Fitting a nanobody to ribosomal protein uS8

How does a binder cover a surface where oily side chains lie among charged groups and exposed backbone? That is the problem posed by this site on small ribosomal subunit protein uS8, built mostly from loops and strands. Burying its nonpolar parts is favourable, but polar groups stripped of water need new partners.

Target sequence: MVMTDPIADMLTRIRNANMVRHEKLEIPASKLKREIAEILKREGFIRDVEFVEDSKQGIIRVFLKYGQNNERVITGLKRISKPGLRVYAKSNEVPRVLNGLGIAIISTSQGVLTDKEARAKQAGGEVLAYVW

Starting nanobody (VHH): QVQLQESGGGLVQPGGSLRLSCAASGSISSGYVMGWYRQAPGKQREQVATINSLGRTLYADSVKGRFTISRDNAKNTVYLQMNSLKPEDTAVYYCNAVREDDPLGRGESWGQGTQVTVSS

Here is the predicted structure of the unmutated complex.
Amino acid sequence: MVMTDPIADMLTRIRNANMVRHEKLEIPASKLKREIAEILKREGFIRDVEFVEDSKQGIIRVFLKYGQNNERVITGLKRISKPGLRVYAKSNEVPRVLNGLGIAIISTSQGVLTDKEARAKQAGGEVLAYVW
Amino acid sequence: QVQLQESGGGLVQPGGSLRLSCAASGSISSGYVMGWYRQAPGKQREQVATINSLGRTLYADSVKGRFTISRDNAKNTVYLQMNSLKPEDTAVYYCNAVREDDPLGRGESWGQGTQVTVSS
């Protein structure tokens, strides 16, 4: 079966590794996936991210983050907009995720932004995922 | 569904402190984001502080550095320590709970509120 939703694949890889408490995972790179990974790092959901060159598009290495009793920092991830059913929102229609402790990731004309950043810039766009 | 009861409100002079408590009827040790909101007369209810089950917090800009949210999961209680109080902090303060598996908060619970008045 041909890969039809690379973002859903990324989120699934993160979810699976996080559930079993792996230290890290690797994801085939793309510009959009790199932007998503950087959001996860700056929002504190993952410890770190590295971009590793290979002979193709490269690899994103994600370092997962856990609390003291090996508690998952990422509690959930949900793919929202899908190739078969795109979801868009105006800046004032983007919901708060978990009363602000989670994020929505939005592809806008001003870049890939969190819900808070999108509201501040008054930028709407495609709602890619919720993370919490 | 958890039931919430606030306490600790009252009258205090500017620069003073209060500690609000929110007792929950059920376990809040896992799966809940707890929060404090406030509503001043003639204004919309606004978020003050939230805390998740791991202790991750978020504060409104107007209270950063003055207010601290904390939780004691063994006592099923959430606290709001309010220092350096100002007249503009006068409001009814509400406790809120949202399940972490409902990240849009559709099934949230609210307390009845406790009055905080900051006046000389």

Numbering runs sequentially along each chain, not by an antibody scheme. All structures here are computed rather than measured, and every verdict on binding is a prediction drawn from the modelled interface. Each variant is compared with the template, the best design so far, and all replacements are in the binder.

Problem. The first variant carries L58→Y/L104→V, in CDR2 and CDR3 respectively. How does it compare with the starting design?

Solution. The modelled interaction gets weaker, and the template stays. Binder L58 rests against target G100, while binder L104 lies on target P95 and Y130. The variant has no reliable pose, so its contacts are unknown. Tyrosine may be too bulky or valine too short, but their effects cannot be separated.

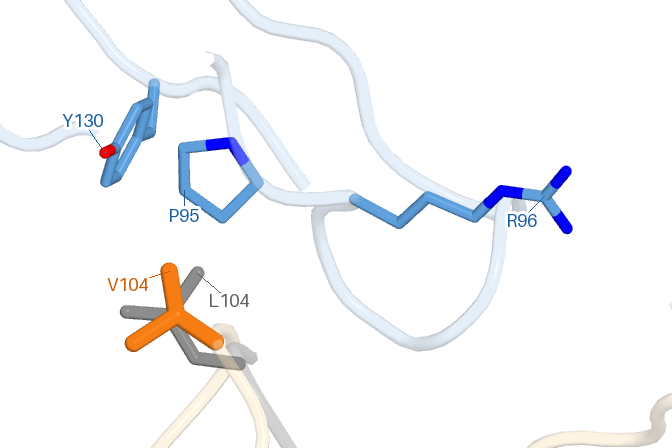
L104→V near target P95, R96 and Y130, with the old side chain gray, the new one orange and target residues blue. The close-ups each come from a single predicted structure, whose polar contacts are dashed; the description keeps to bonds found in a majority of the models.

Problem. What follows from R56→N in CDR2?

Solution. This weakens the modelled interaction and is dropped. Binder R56 lies against target F45 and L101 and hydrogen-bonds to the L101 backbone. The variant cannot be placed with confidence. Asparagine can also donate hydrogen bonds, but probably lacks the reach to cover that nonpolar surface and meet the backbone.

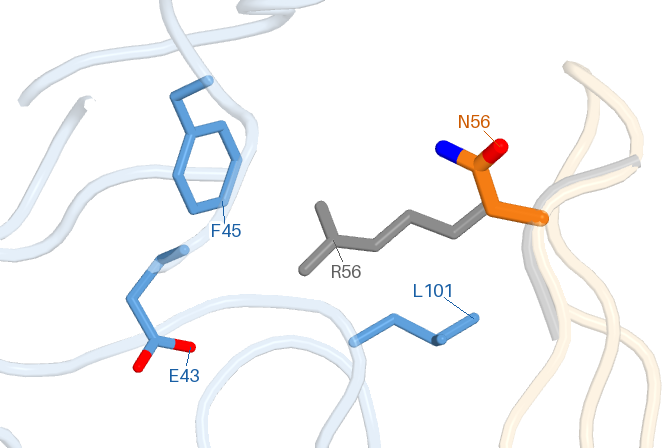
R56→N near target E43, F45 and L101, with the variant laid onto the earlier design's pose.

Problem. In CDR3, V98→R exchanges a small branched side chain for a long charged one. What is the effect?

Solution. The modelled interaction gets stronger, and this variant becomes the template. Valine only grazes target L98 and N99, whereas arginine presses against L98 and hydrogen-bonds to N99. Its hydrocarbon stem and polar tip seem well matched to these unlike neighbours. Elsewhere, binder L104 gains contact with target V97, and binder Y37 loses its hydrogen bond to target N99.

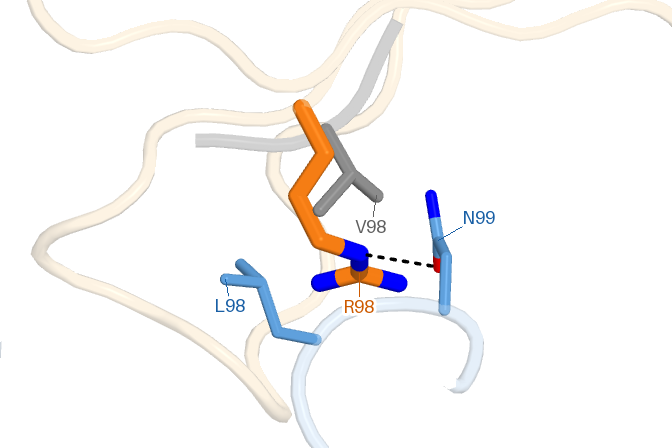
V98→R beside target L98 and N99.

Problem. How does the new template respond to L104→K in CDR3?

Solution. The modelled interaction becomes far weaker, so leucine stays. Binder L104 sits against target P95, V97 and Y130, a largely nonpolar patch. No dependable pose emerges with lysine, whose charge would probably be costly to bury there.

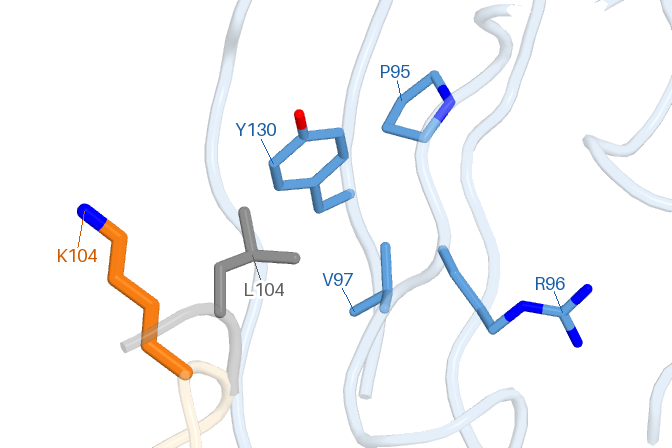
L104→K beside target P95, R96, V97 and Y130.

Problem. What does E100→P do in CDR3?

Solution. It gives a weaker modelled interaction and is not kept. Binder E100 leans on target L98 and makes a hydrogen bond to target W132 through its backbone. The variant's placement is uncertain. Proline restricts backbone shape and has no amide hydrogen, and either property could disturb this arrangement.

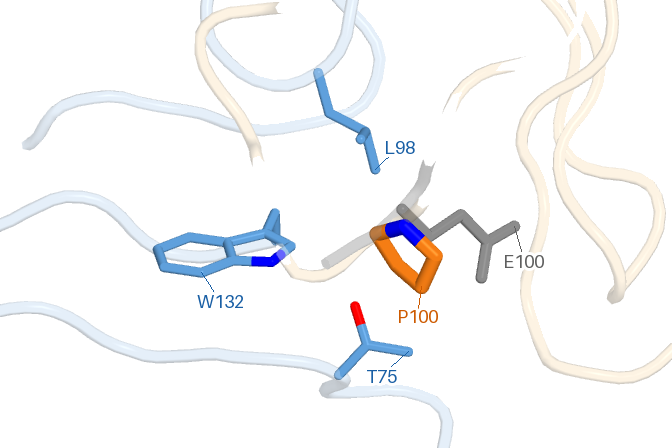
E100→P near target T75, L98 and W132.

Problem. L104→G removes a CDR3 side chain altogether. How does this variant fare?

Solution. The modelled interaction gets much weaker, and the template is unchanged. Glycine has no side chain to take over leucine's contacts with target P95, V97 and Y130, and no trustworthy pose is found. Since glycine adds no charge, the result suggests that the patch needs to be filled, although extra loop flexibility may also contribute.

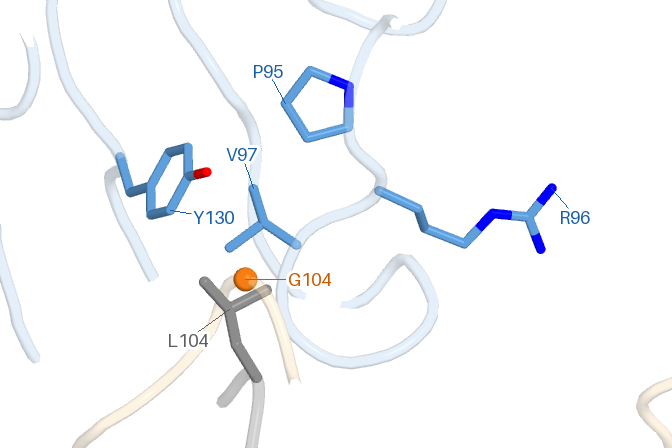
L104→G beside target P95, R96, V97 and Y130.

Problem. What happens with R99→L, also in CDR3?

Solution. A far weaker modelled interaction rules this variant out. Binder R99 only brushes target L98, and the leucine variant has no settled pose. So little contact does not explain so large a loss; the arginine may help shape its own loop.

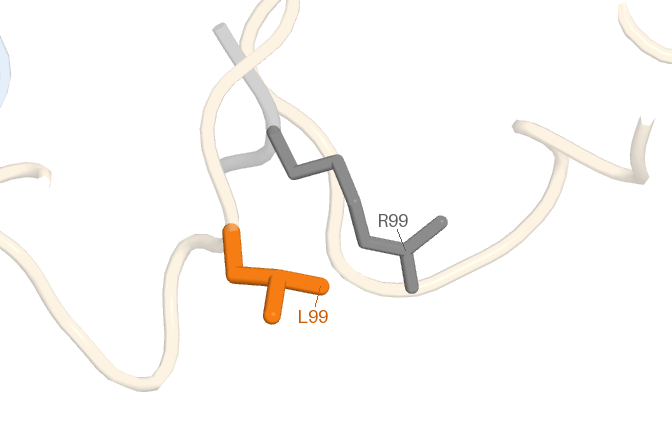
R99→L, with no target residue close enough to be drawn.

Problem. V33→Y puts an aromatic ring into CDR1. Which way does the prediction move?

Solution. The modelled interaction weakens greatly, and valine is retained. Binder V33 fits against target L98 and L101. With tyrosine the complex cannot be modelled convincingly, plausibly because the ring needs more room than these leucines leave.

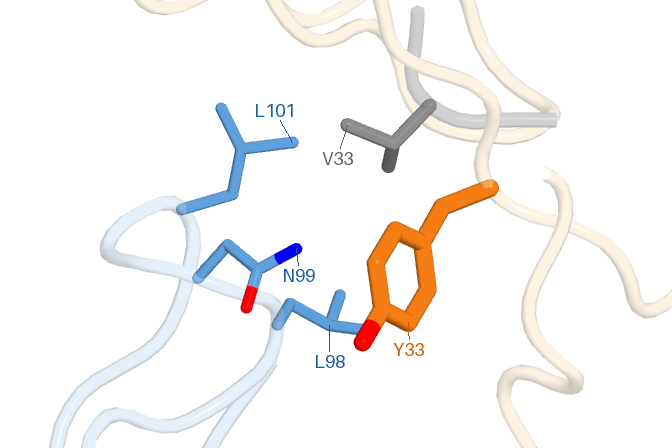
V33→Y near target L98, N99 and L101.

Problem. L104→I swaps a CDR3 leucine for its isomer. What is the result?

Solution. The modelled interaction gets stronger, and isoleucine joins the template. It touches the same target residues as leucine, P95, V97 and Y130, while binder N52 gains contact with target L101. Unlike lysine or glycine, isoleucine preserves nonpolar bulk, and branching nearer the backbone may fit it more closely to the patch.

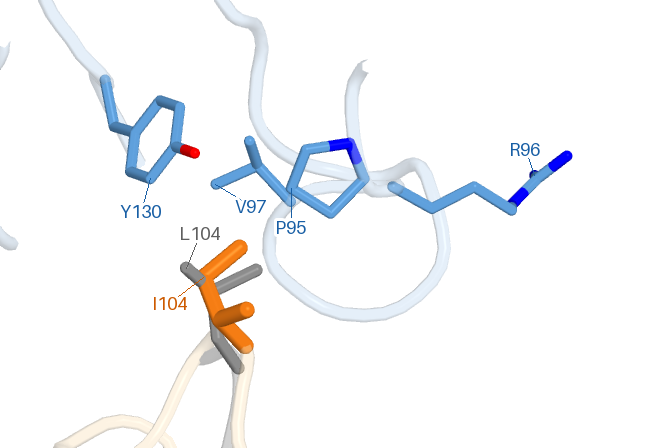
L104→I beside target P95, R96, V97 and Y130.

Problem. How does I51→P/E108→K, in CDR2 and CDR3 respectively, compare with the template?

Solution. Its modelled interaction is far weaker, and neither replacement is kept. Binder I51 has only marginal contact with target L101, as does binder E108 with target N99, and the variant yields no credible pose. Proline could distort the start of CDR2, or the charge reversal could unsettle CDR3, but the pair does not reveal which matters.

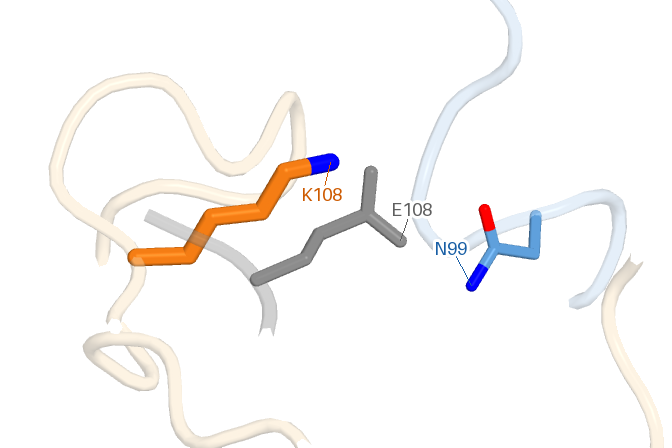
E108→K near target N99.

Problem. What comes of T57→N/E100→Y, again in CDR2 and CDR3?

Solution. The modelled interaction strengthens, and both replacements enter the template. Binder position 57 just skims target L101 before and after. Binder Y100 keeps glutamate's contact with target L98 and its backbone hydrogen bond to W132, and also reaches target T75. Binder L54 gains contact with target V73. The ring plausibly covers more surface while, unlike proline, leaving the backbone free to bond, but the gain belongs to the pair.

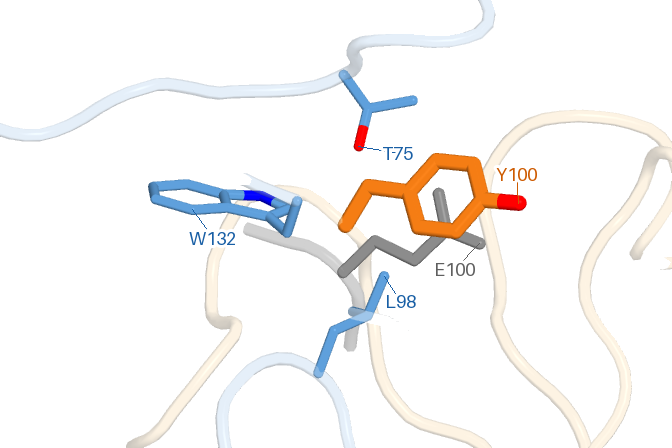
E100→Y beside target T75, L98 and W132.

Problem. What is the effect of L58→N, made alone in CDR2?

Solution. The modelled interaction gets weaker, so L58 remains. In this template the leucine covers target G100 and L101, and asparagine hardly meets either. Target glycine leaves an open stretch of backbone, which a nonpolar side chain probably covers better than a small amide does.

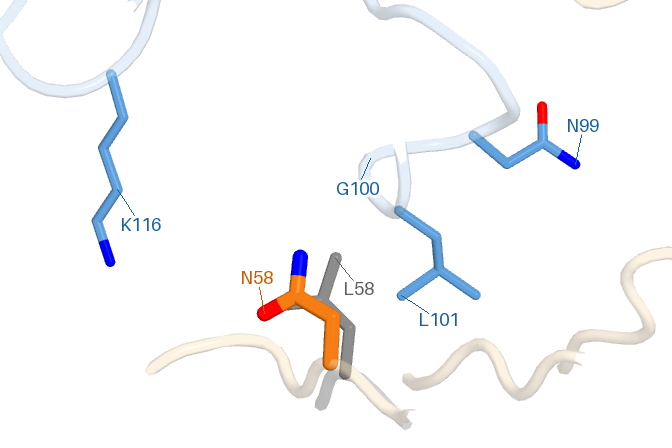
L58→N near target N99, G100, L101 and K116.

Problem. Y100→F removes a hydroxyl group from CDR3. How does the variant compare?

Solution. The result is a weaker modelled interaction, and tyrosine stays. Phenylalanine keeps the contacts with target T75 and L98 and the backbone hydrogen bond to W132. Binder R56 even recovers its hydrogen bond to the target L101 backbone, absent in the current template. These contacts do not account for the loss, though the hydroxyl may suit a partly solvated position.

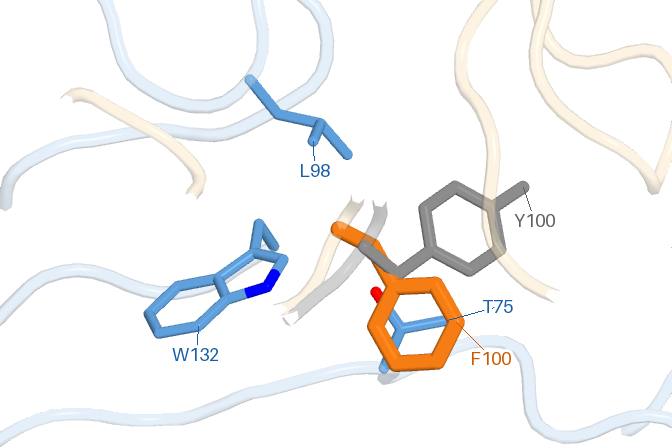
Y100→F beside target T75, L98 and W132.

Problem. D101→E lengthens an acidic CDR3 side chain by one carbon. What follows?

Solution. The modelled interaction gets stronger, making this the new template. Neither aspartate nor glutamate at binder position 101 keeps a consistent contact with the target. Any explanation is therefore indirect, perhaps a change in the loop's preferred shape.

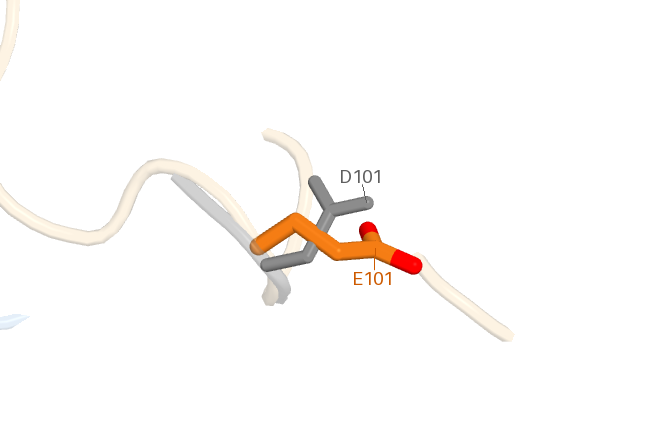
D101→E, with no target residue close enough to be drawn.

Problem. How does I51→T fare at the start of CDR2?

Solution. It weakens the modelled interaction and is set aside. Both residues make only glancing contact with target L101, and binder R56 gains contact with that leucine and a hydrogen bond to its backbone. The interface thus offers no clear reason. Isoleucine may support CDR2 from within the nanobody, a role that would also fit the earlier variant containing proline.

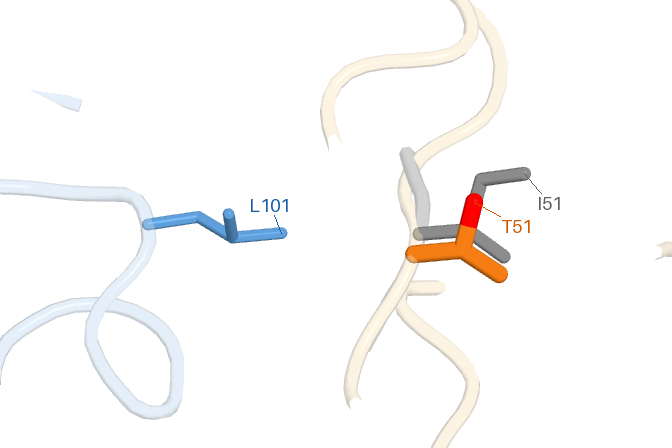
I51→T near target L101.

Problem. What does V33→A do in CDR1?

Solution. The modelled interaction grows stronger, and alanine is adopted. It keeps valine's contact with target L98 but gives up target L101, as does binder N52. Meanwhile binder R56 hydrogen-bonds to the target L101 backbone. That bond also appears in weaker variants, so it is unlikely to be the whole reason. Together with the tyrosine result, this suggests a cramped position where a small side chain lets its neighbours settle.

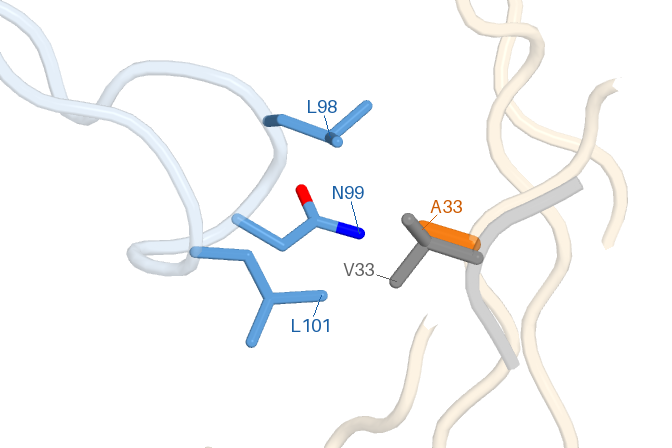
V33→A near target L98, N99 and L101.

This last template is the best design overall, carrying V33→A/T57→N/V98→R/E100→Y/D101→E/L104→I. Its modelled interaction is far stronger than that of the starting design, and its interface is predicted with confidence.

Final sequence: QVQLQESGGGLVQPGGSLRLSCAASGSISSGYAMGWYRQAPGKQREQVATINSLGRNLYADSVKGRFTISRDNAKNTVYLQMNSLKPEDTAVYYCNARRYEDPIGRGESWGQGTQVTVSS

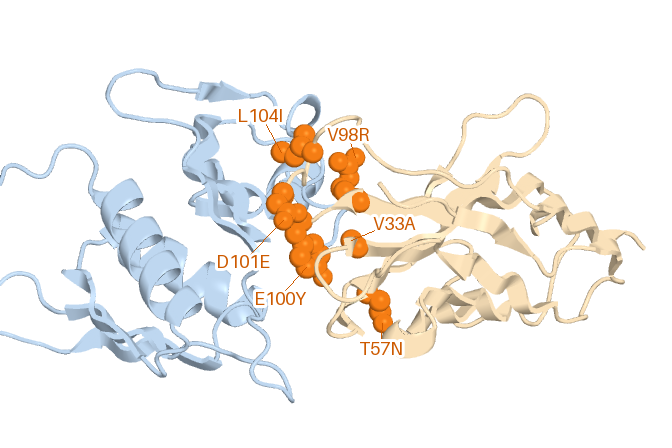
The whole final complex, with the target pale blue, the binder pale orange and the side chains that differ from the start shown as orange spheres.

The predictions favor a binder that surrounds the target loop from P95 to L101. In CDR3, binder position 104 needs nonpolar bulk against target P95, V97 and Y130, with isoleucine the best tried. Binder R98 spans target L98 and N99, and binder N96 and framework Q47 also hydrogen-bond to that asparagine. Binder P103 meets target L98 backbone to backbone and lies against W132. At binder position 100, tyrosine is preferred to phenylalanine over target T75 and L98, with a backbone able to bond to W132.

In CDR2, the predictions favor long R56, which reaches target F45 and the backbones of E43 and L101, and nonpolar L58 over target G100 and L101. In CDR1, binder position 33 does best when small. They disfavor lysine or glycine at binder position 104, tyrosine at 33, proline at 100, and asparagine at 56 or 58. They also favor keeping binder I51, R99 and E101, whose replacement can change the predicted binding despite little or no contact with the target.